The target was a lysozyme from Prevotellaceae, possibly a single domain of it: MPKKYRNGITKQEANDLFISDLSVTEEGLRKRVKVPLFQCEFDALVSLLYNAGVDLKAPKLFTHLENKEYQAAAEEFKDIINRGTASEKGLRNRRLKEVDIFNNSNYINN

The starting binder was a nanobody, numbered sequentially along its chain: EVQLVESGGGLVQAGGSLRLSCVASGITISNNLLAWYRQPPGNERDWVATIFYAFKMYADSVKGRFTVSRDNAKNTLYLQMNSLEPEDTATYYCWDFRNDIWGQGTLVTVSS

The predicted pose of the binder on its target:
């Protein structure tokens, strides 16, 4: 591998890493959640795990999913906001959008 | 069941512009990673642009000239191509990450 790519990455390499990270996140979610999910519920969870990490603990959220308590699971998104940090407000907004996808299939344009 | 259909390709002179469309069925484009790739004649398929939610990324060769966007109401992905150069000549494909599905492609030919 050329040294200049080891010291920095091209846009192609960044895109490949992004796709790879998304694949890992989706695979991890499929291993963690064995109950049926609508596509919008799956997508919201993928967004959450990609942002917060594939190893996110969130025991209440995943216990609710295991019990097929989807509305209660959706409410648990709102607690994953790094309370007391500078990122709290931004994460709160992101989680509300993820809940809207999860509950209502309400995706936004870009 | 998932289907991607590209359109908008054609012959254009260098410096010109084209807008490509990729109409999706069987998926909602706003919930998926979508990308544009291109295959120049006799060459491998090269990445052009990626869109995932609000996140957009471009190959260095097209940055500043190409813009990817989506219209959820029309379930359509777009690629706006400006300042076209002969090296942009290729068949352009849209790609759906989740289903690993490609469209059939639309040919863009840029003449000097």
């Amino acid at each position: 591998m050329p040294k200049k790519y080891r010291n920095g990455i091209t846009k192609q390499e960044a895109n490949d890493l992004f796709i790879s990270d998304l694949s890992v996140t989706e695979e991890g979610l499929r291993k963690r959640v064995k109950v049926p999910l609508f596509q919008c519920e799956f997508d919201a969870l993928v967004s959450l795990l990609y942002n917060a990490g594939v190893d996110l603990k969130a025991p209440k959220l995943f216990t609710h999913l295991e019990n097929k308590e989807y509305q209660a699971a959706a409410e648990e998104f709102k607690d994953i906001i790094n309370r007391g940090t500078a990122s709290e407000k931004g994460l709160r907004n992101r989680r509300l959008k993820e809940v809207d996808i999860f509950n209502n299939s309400n995706y936004i344009n870009n | 069941e998932v289907q991607l259909v590209e359109s908008g390709g054609g012959l254009v002179q260098a410096g010109g512009s084209l807008r490509l469309s990729c109409v999706a069925s069987g998926i909602t484009i706003s919930n998926n990673l979508l990308a544009w790739y291109r295959q120049p004649p006799g060459n491998e398929r090269d990445w052009v642009a990626t869109i995932f939610y609000a996140f957009k990324m471009y190959a260095d060769s097209v940055k500043g000239r190409f813009t990817v966007s989506r219209d959820n109401a029309k379930n359509t992905l777009y690629l706006q191509m400006n300042s076209l150069e002969p090296e942009d000549t290729a068949t352009y494909y849209c790609w759906d990450f989740r289903n690993d599905i490609w469209g059939q492609g639309t040919l863009v030919t840029v003449s000097s």

All structures and changes in binding were computed, and none was checked by experiment.

The first design made the swaps S30G and R98F in the starting binder, the initial reference. Ser30 in CDR1 had rested against the target's Tyr107, and Arg98 in CDR3 had formed salt bridges with its Glu26 and Asp43. Due to these swaps, the predicted interaction was undermined. No reliable pose emerged, plausibly because phenylalanine cannot pair with acidic side chains.

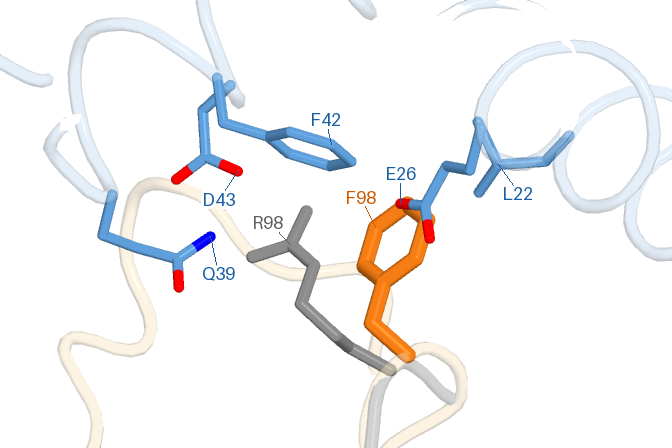
R98F overlaid on the reference pose near Glu26 and Asp43, with the old side chain gray, the new one orange and target residues blue. The close-ups each come from a single predicted structure, whose polar contacts are dashed; the text counts only contacts that most of the models share.

The next design combined L33F with R98Y. Leu33 in CDR1 had nestled against the target's helical Phe18, Ile19 and Leu22, while Arg98 had bridged to the acids. Predicted affinity decreased relative to the reference, and the binder's placement became uncertain. Crowding at position 33 or the lost charge could have been responsible.

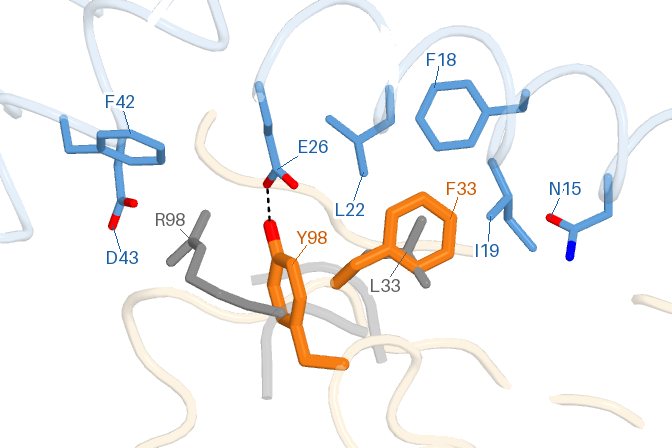
L33F and R98Y with target residues Phe18, Ile19, Leu22, Glu26 and Asp43.

S30Y and Y53T followed. Ser30 had touched the target's Tyr107, and Tyr53 in CDR2 had lain against its Ile101, with a backbone hydrogen bond to its Asn110. The swaps rendered the binder less potent in the prediction, with no dependable pose. Threonine may have been too short to reach Ile101.

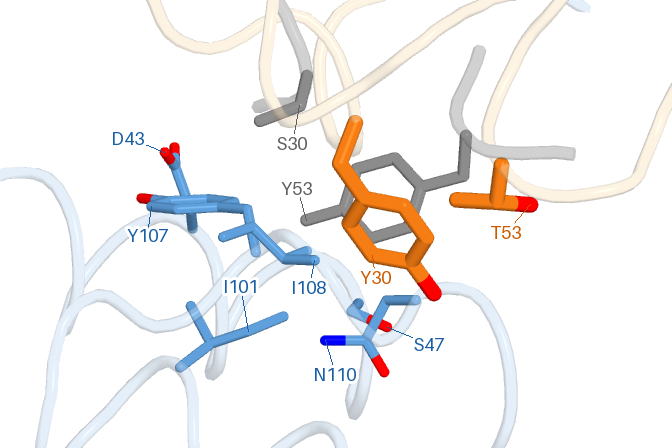
Y53T and S30Y near the target's Ile101, Tyr107 and Asn110.

L33M and F97N altered neighbors on one target helix: Leu33 had covered Phe18, Ile19 and Leu22, and Phe97 in CDR3 had spanned Ile19, Leu22, Ser23 and Glu26. The computed consequence for complex formation was a loss. The pose was unresolved, but a small, polar asparagine seemed ill suited to this largely greasy surface.

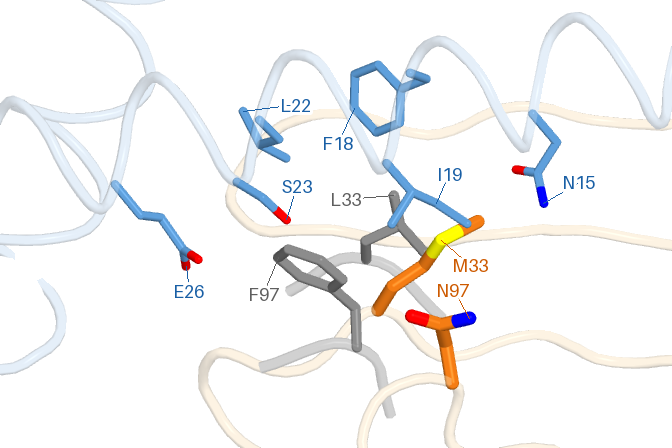
L33M and F97N beside the target's Phe18, Ile19, Leu22 and Glu26.

F52V and Y53I replaced adjacent CDR2 rings, which had met the target's Phe18 and Leu22, and its Ile101 and Asn110, respectively. This design was predicted to bind less tightly and could not be placed with confidence. The shorter, branched side chains perhaps left gaps despite being hydrophobic.

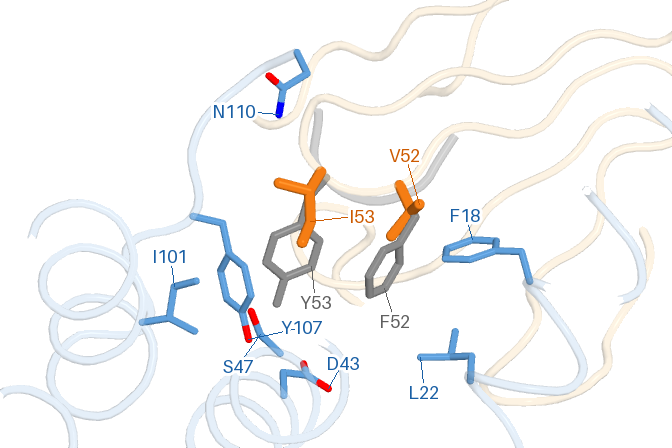
Y53I and F52V overlaid on the reference pose near the target's Phe18, Leu22 and Ile101.

S30R was paired with A54G. Ser30 had leaned on the target's Tyr107, while Ala54 in CDR2 had only grazed its Asn110. With these swaps, the modelled interaction was weakened, and no clear pose remained. Arginine may have been too bulky, though the swaps were not separated.

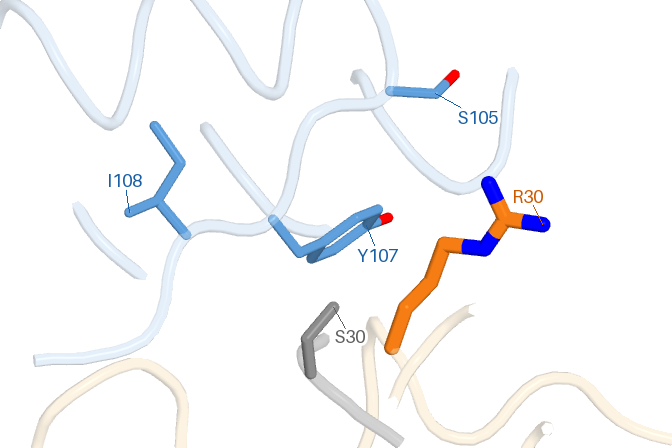
S30R near the target's Tyr107 and Ile108.

Y53D and R98Q removed the ring beside the target's Ile101 and the charge facing its Glu26 and Asp43. Expected affinity fell below that of the reference, without a trustworthy pose. Both swaps made the binder more negative, which probably suited this acidic region poorly.

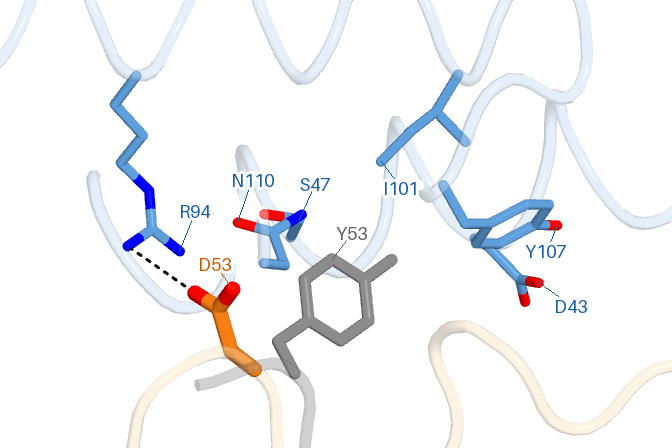
Y53D with target residues Asp43, Ile101, Tyr107 and Asn110.

A54G then came with D100N. Ala54 had brushed the target's Asn110, and Asp100 in CDR3 had made no lasting contact. The pair rendered the binder more potent in the model, and this design became the reference. Gly54 formed a backbone-to-backbone hydrogen bond with Asn110, and Tyr53 settled against that residue, although the framework's Asn72 let go of the target's Asn109. Either glycine's flexibility or the removal of a negative charge might have helped.

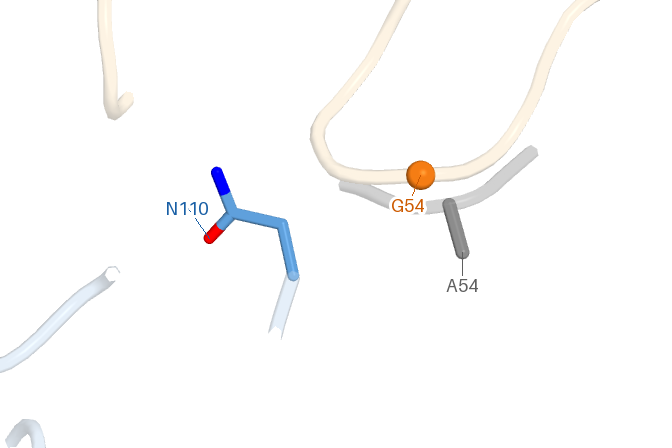
A54G beside the target's Asn110.

G54S and F97Y changed that hydrogen-bonded glycine and the ring lying across the target's Ile19, Leu22, Ser23 and Glu26. The predicted result for complex formation was a gain, and both were carried forward. Ser54 only skimmed Asn110, but Tyr97 kept the hydrophobic packing and added hydrogen bonds to Glu26 and the Ser23 backbone. Its hydroxyl plausibly suited the polar rim of the patch.

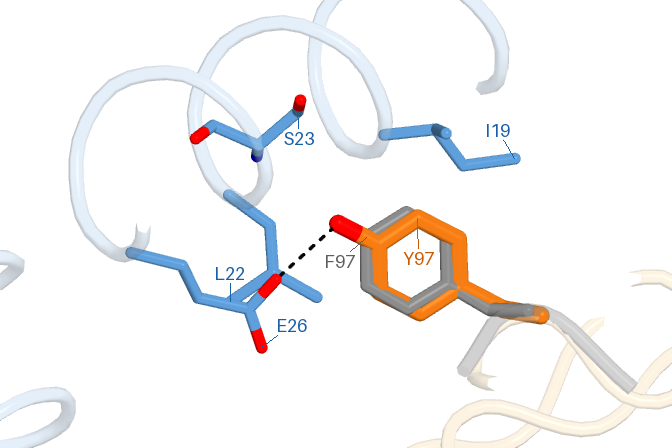
F97Y with the target's Ile19, Leu22, Ser23 and Glu26.

N31F and F52L came next. Asn31 in CDR1 had touched the target's Asp43 and Tyr107, hydrogen bonding to the former, and Phe52 had covered its Phe18 and Leu22. By the prediction, the swaps probably left the binder holding on less tightly. Phe31 kept its neighbors but lost the hydrogen bond, and Leu52 no longer reached Leu22. A ring beside an acid and thinner packing were both possible costs.

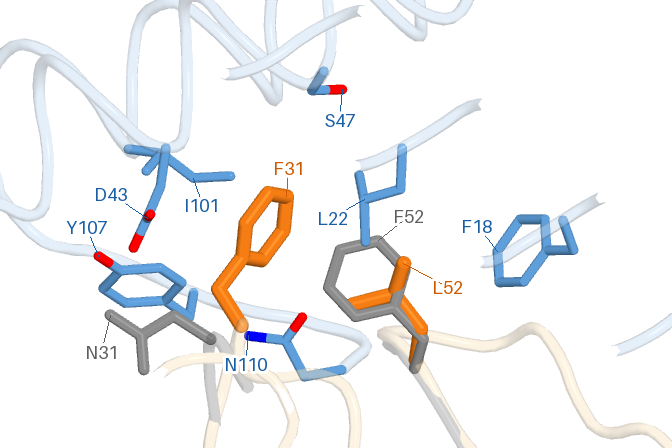
N31F and F52L near the target's Phe18, Leu22, Asp43 and Tyr107.

L33R and F52M replaced residues that had shared the target's Phe18 and Leu22, with Leu33 also touching its Ile19. Due to this pair, the computed interaction was severely undermined, and no credible pose was found. Burying arginine's charge against a nonpolar surface was a likely penalty.

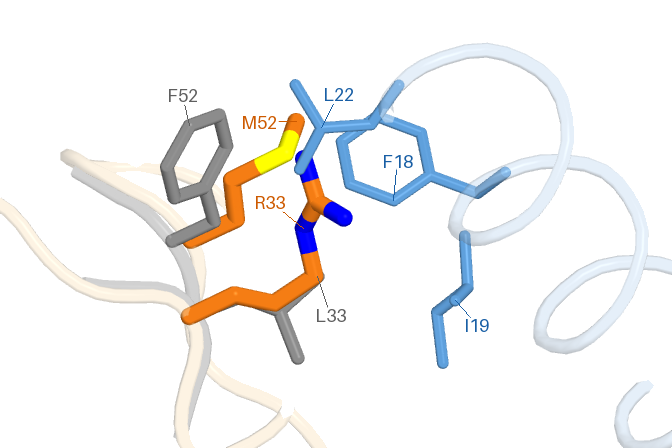
L33R and F52M overlaid on the reference pose at the target's Phe18, Ile19 and Leu22.

N31Y and Y58G changed the asparagine bonded to the target's Asp43 and a CDR2 tyrosine that had scarcely met its Lys11. Predicted affinity decreased from the reference. Tyr31 lay against the target's Gln39, Asp43 and Tyr107 without the hydrogen bond, Gly58 stayed marginal, and the binder's Met57 reached Lys11. The added packing apparently did not repay a ring at 31 or a looser backbone at 58.

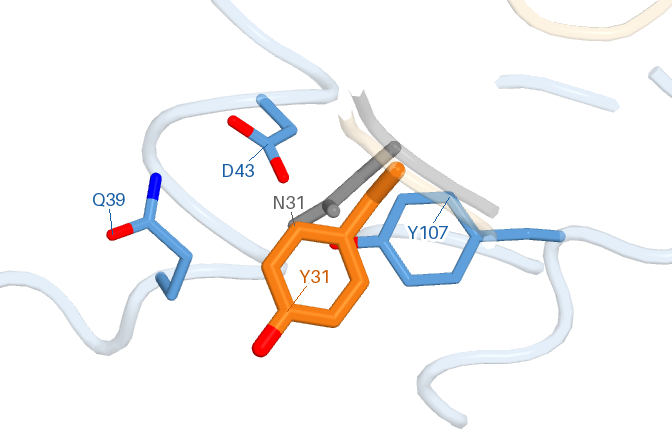
N31Y among the target's Gln39, Asp43 and Tyr107.

F52G and Y97D removed the rings on either side of the target's Leu22, including the one hydrogen bonded to its Ser23 and Glu26. They rendered the binder far less potent in the model, with no settled pose. Glycine presumably left a cavity, while aspartate would have brought a like charge toward Glu26.

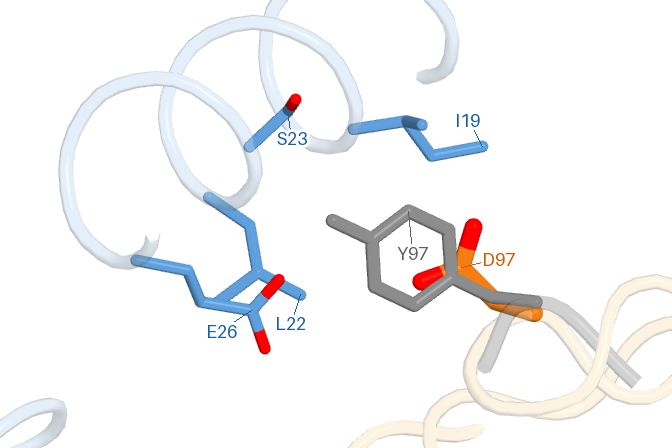
Y97D overlaid on the reference pose near the target's Ile19, Leu22, Ser23 and Glu26.

N31G alone removed the side chain that had met the target's Asp43 and Tyr107. The computed effect on complex formation was a gain, making this the new reference. Gly31 hardly touched either residue, while Tyr53 regained contact with the target's Ile101. The hydrogen bond to Asp43 was evidently dispensable, and the freed space may have let nearby residues seat better.

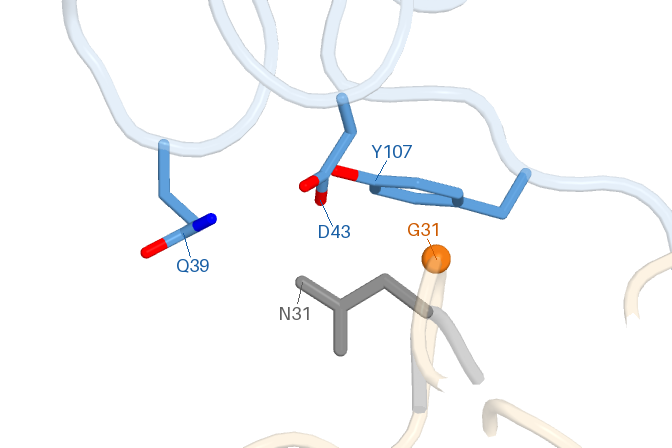
N31G near the target's Gln39, Asp43 and Tyr107.

S54T was combined with R98N. Ser54 had lightly touched the target's Asn110, and Arg98 by then lay against its Gln39 and formed a salt bridge with its Asp43. The binder was predicted to bind much less tightly, and its position became unclear. Losing arginine's charge was again a likely cause, though branching at 54 could have contributed.

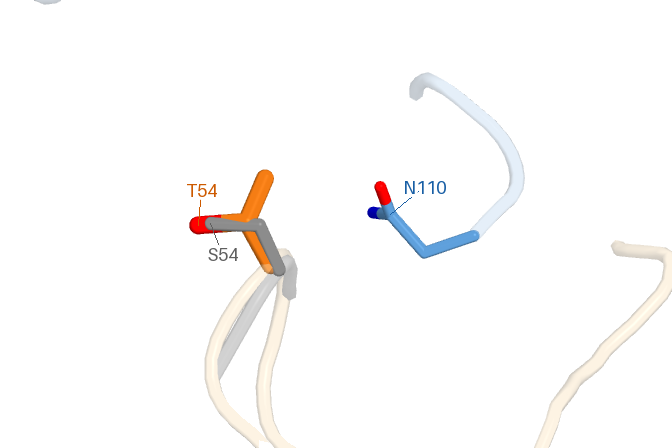
S54T overlaid on the reference pose beside the target's Asn110.

Y97L alone replaced the tyrosine that had covered the target's Ile19 and Leu22 and bonded to its Ser23 and Glu26. Due to this swap, the predicted interaction was greatly weakened. No reliable pose survived, suggesting that hydrophobicity was not enough and that leucine's forked shape fitted poorly.

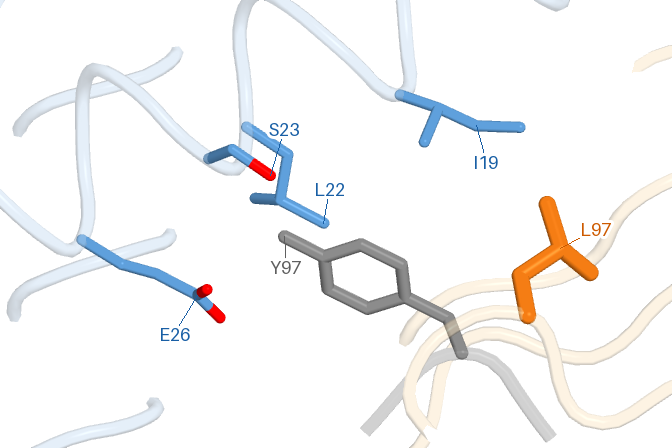
Y97L with the target's Ile19, Leu22, Ser23 and Glu26.

Y97M changed the same tyrosine, together with N99Y at a CDR3 position that had no persistent target contact. Predicted affinity increased over the reference, and both swaps were kept. Met97 packed against the target's Ile19 and Leu22 without hydrogen bonds, and Tyr99 grazed its Gln39. Arg98 recovered its salt bridge to the target's Glu26, despite nearing the like-charged Arg30, and Tyr53 again met Asn110. Unbranched, flexible methionine may have fitted where leucine could not, while leaving Glu26 to the arginine.

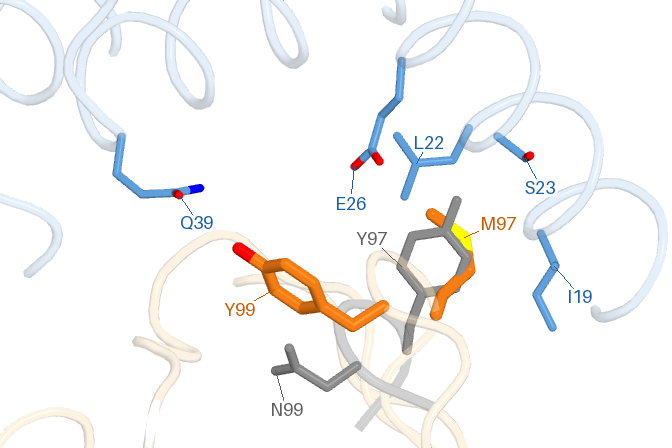
Y97M and N99Y near the target's Ile19, Leu22, Glu26 and Gln39.

F55V and Y99S shrank a CDR2 ring resting on the target's Phe18 and the tyrosine skirting its Gln39. They rendered the binder neither more nor less potent in the prediction, so the reference stood. Val55 still touched Phe18, and Ser99 made no steady contact, suggesting that neither ring was essential.

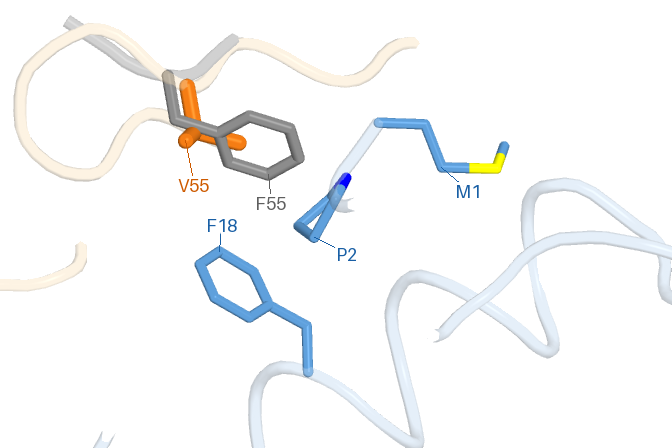
F55V with the target's Met1, Pro2 and Phe18.

The best design carried N31G, A54S, F97M, N99Y and D100N. It had a confidently modelled interface and was predicted to bind far better than the start: EVQLVESGGGLVQAGGSLRLSCVASGITISGNLLAWYRQPPGNERDWVATIFYSFKMYADSVKGRFTVSRDNAKNTLYLQMNSLEPEDTATYYCWDMRYNIWGQGTLVTVSS

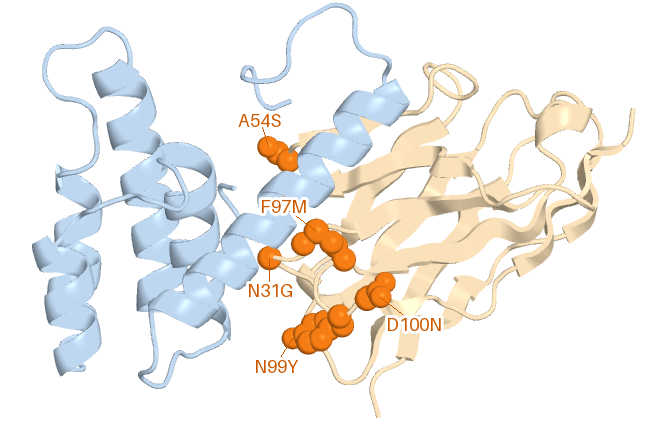
The final complex, with the target pale blue, the binder pale orange and side chains that differ from the start as orange spheres.

Overall, the predictions favored close hydrophobic cover of the target's Phe18, Ile19 and Leu22, supplied by the binder's Leu33, Phe52, Trp95 and residue 97. Methionine or an aromatic ring suited 97, whereas leucine did not. They also favored Arg98 facing the target's Glu26 and Asp43, and Tyr53 against its Ile101, Tyr107 and Asn110. Every design replacing residue 33, 52, 53 or 98 fared worse, as did those replacing Ser30, although always alongside another swap. The binder's Trp47, Thr50 and Met57 held the region around the target's Asn15 but, like Trp95, were never varied.

Glycine was preferred at 31, small residues were accommodated at 54, and positions 55 and 99 appeared tolerant. The predictions argued against rings at 31, shrinking the rings at 52 and 53, putting charged or small polar groups on the hydrophobic helix face, and giving up the positive charge beside the target's acids.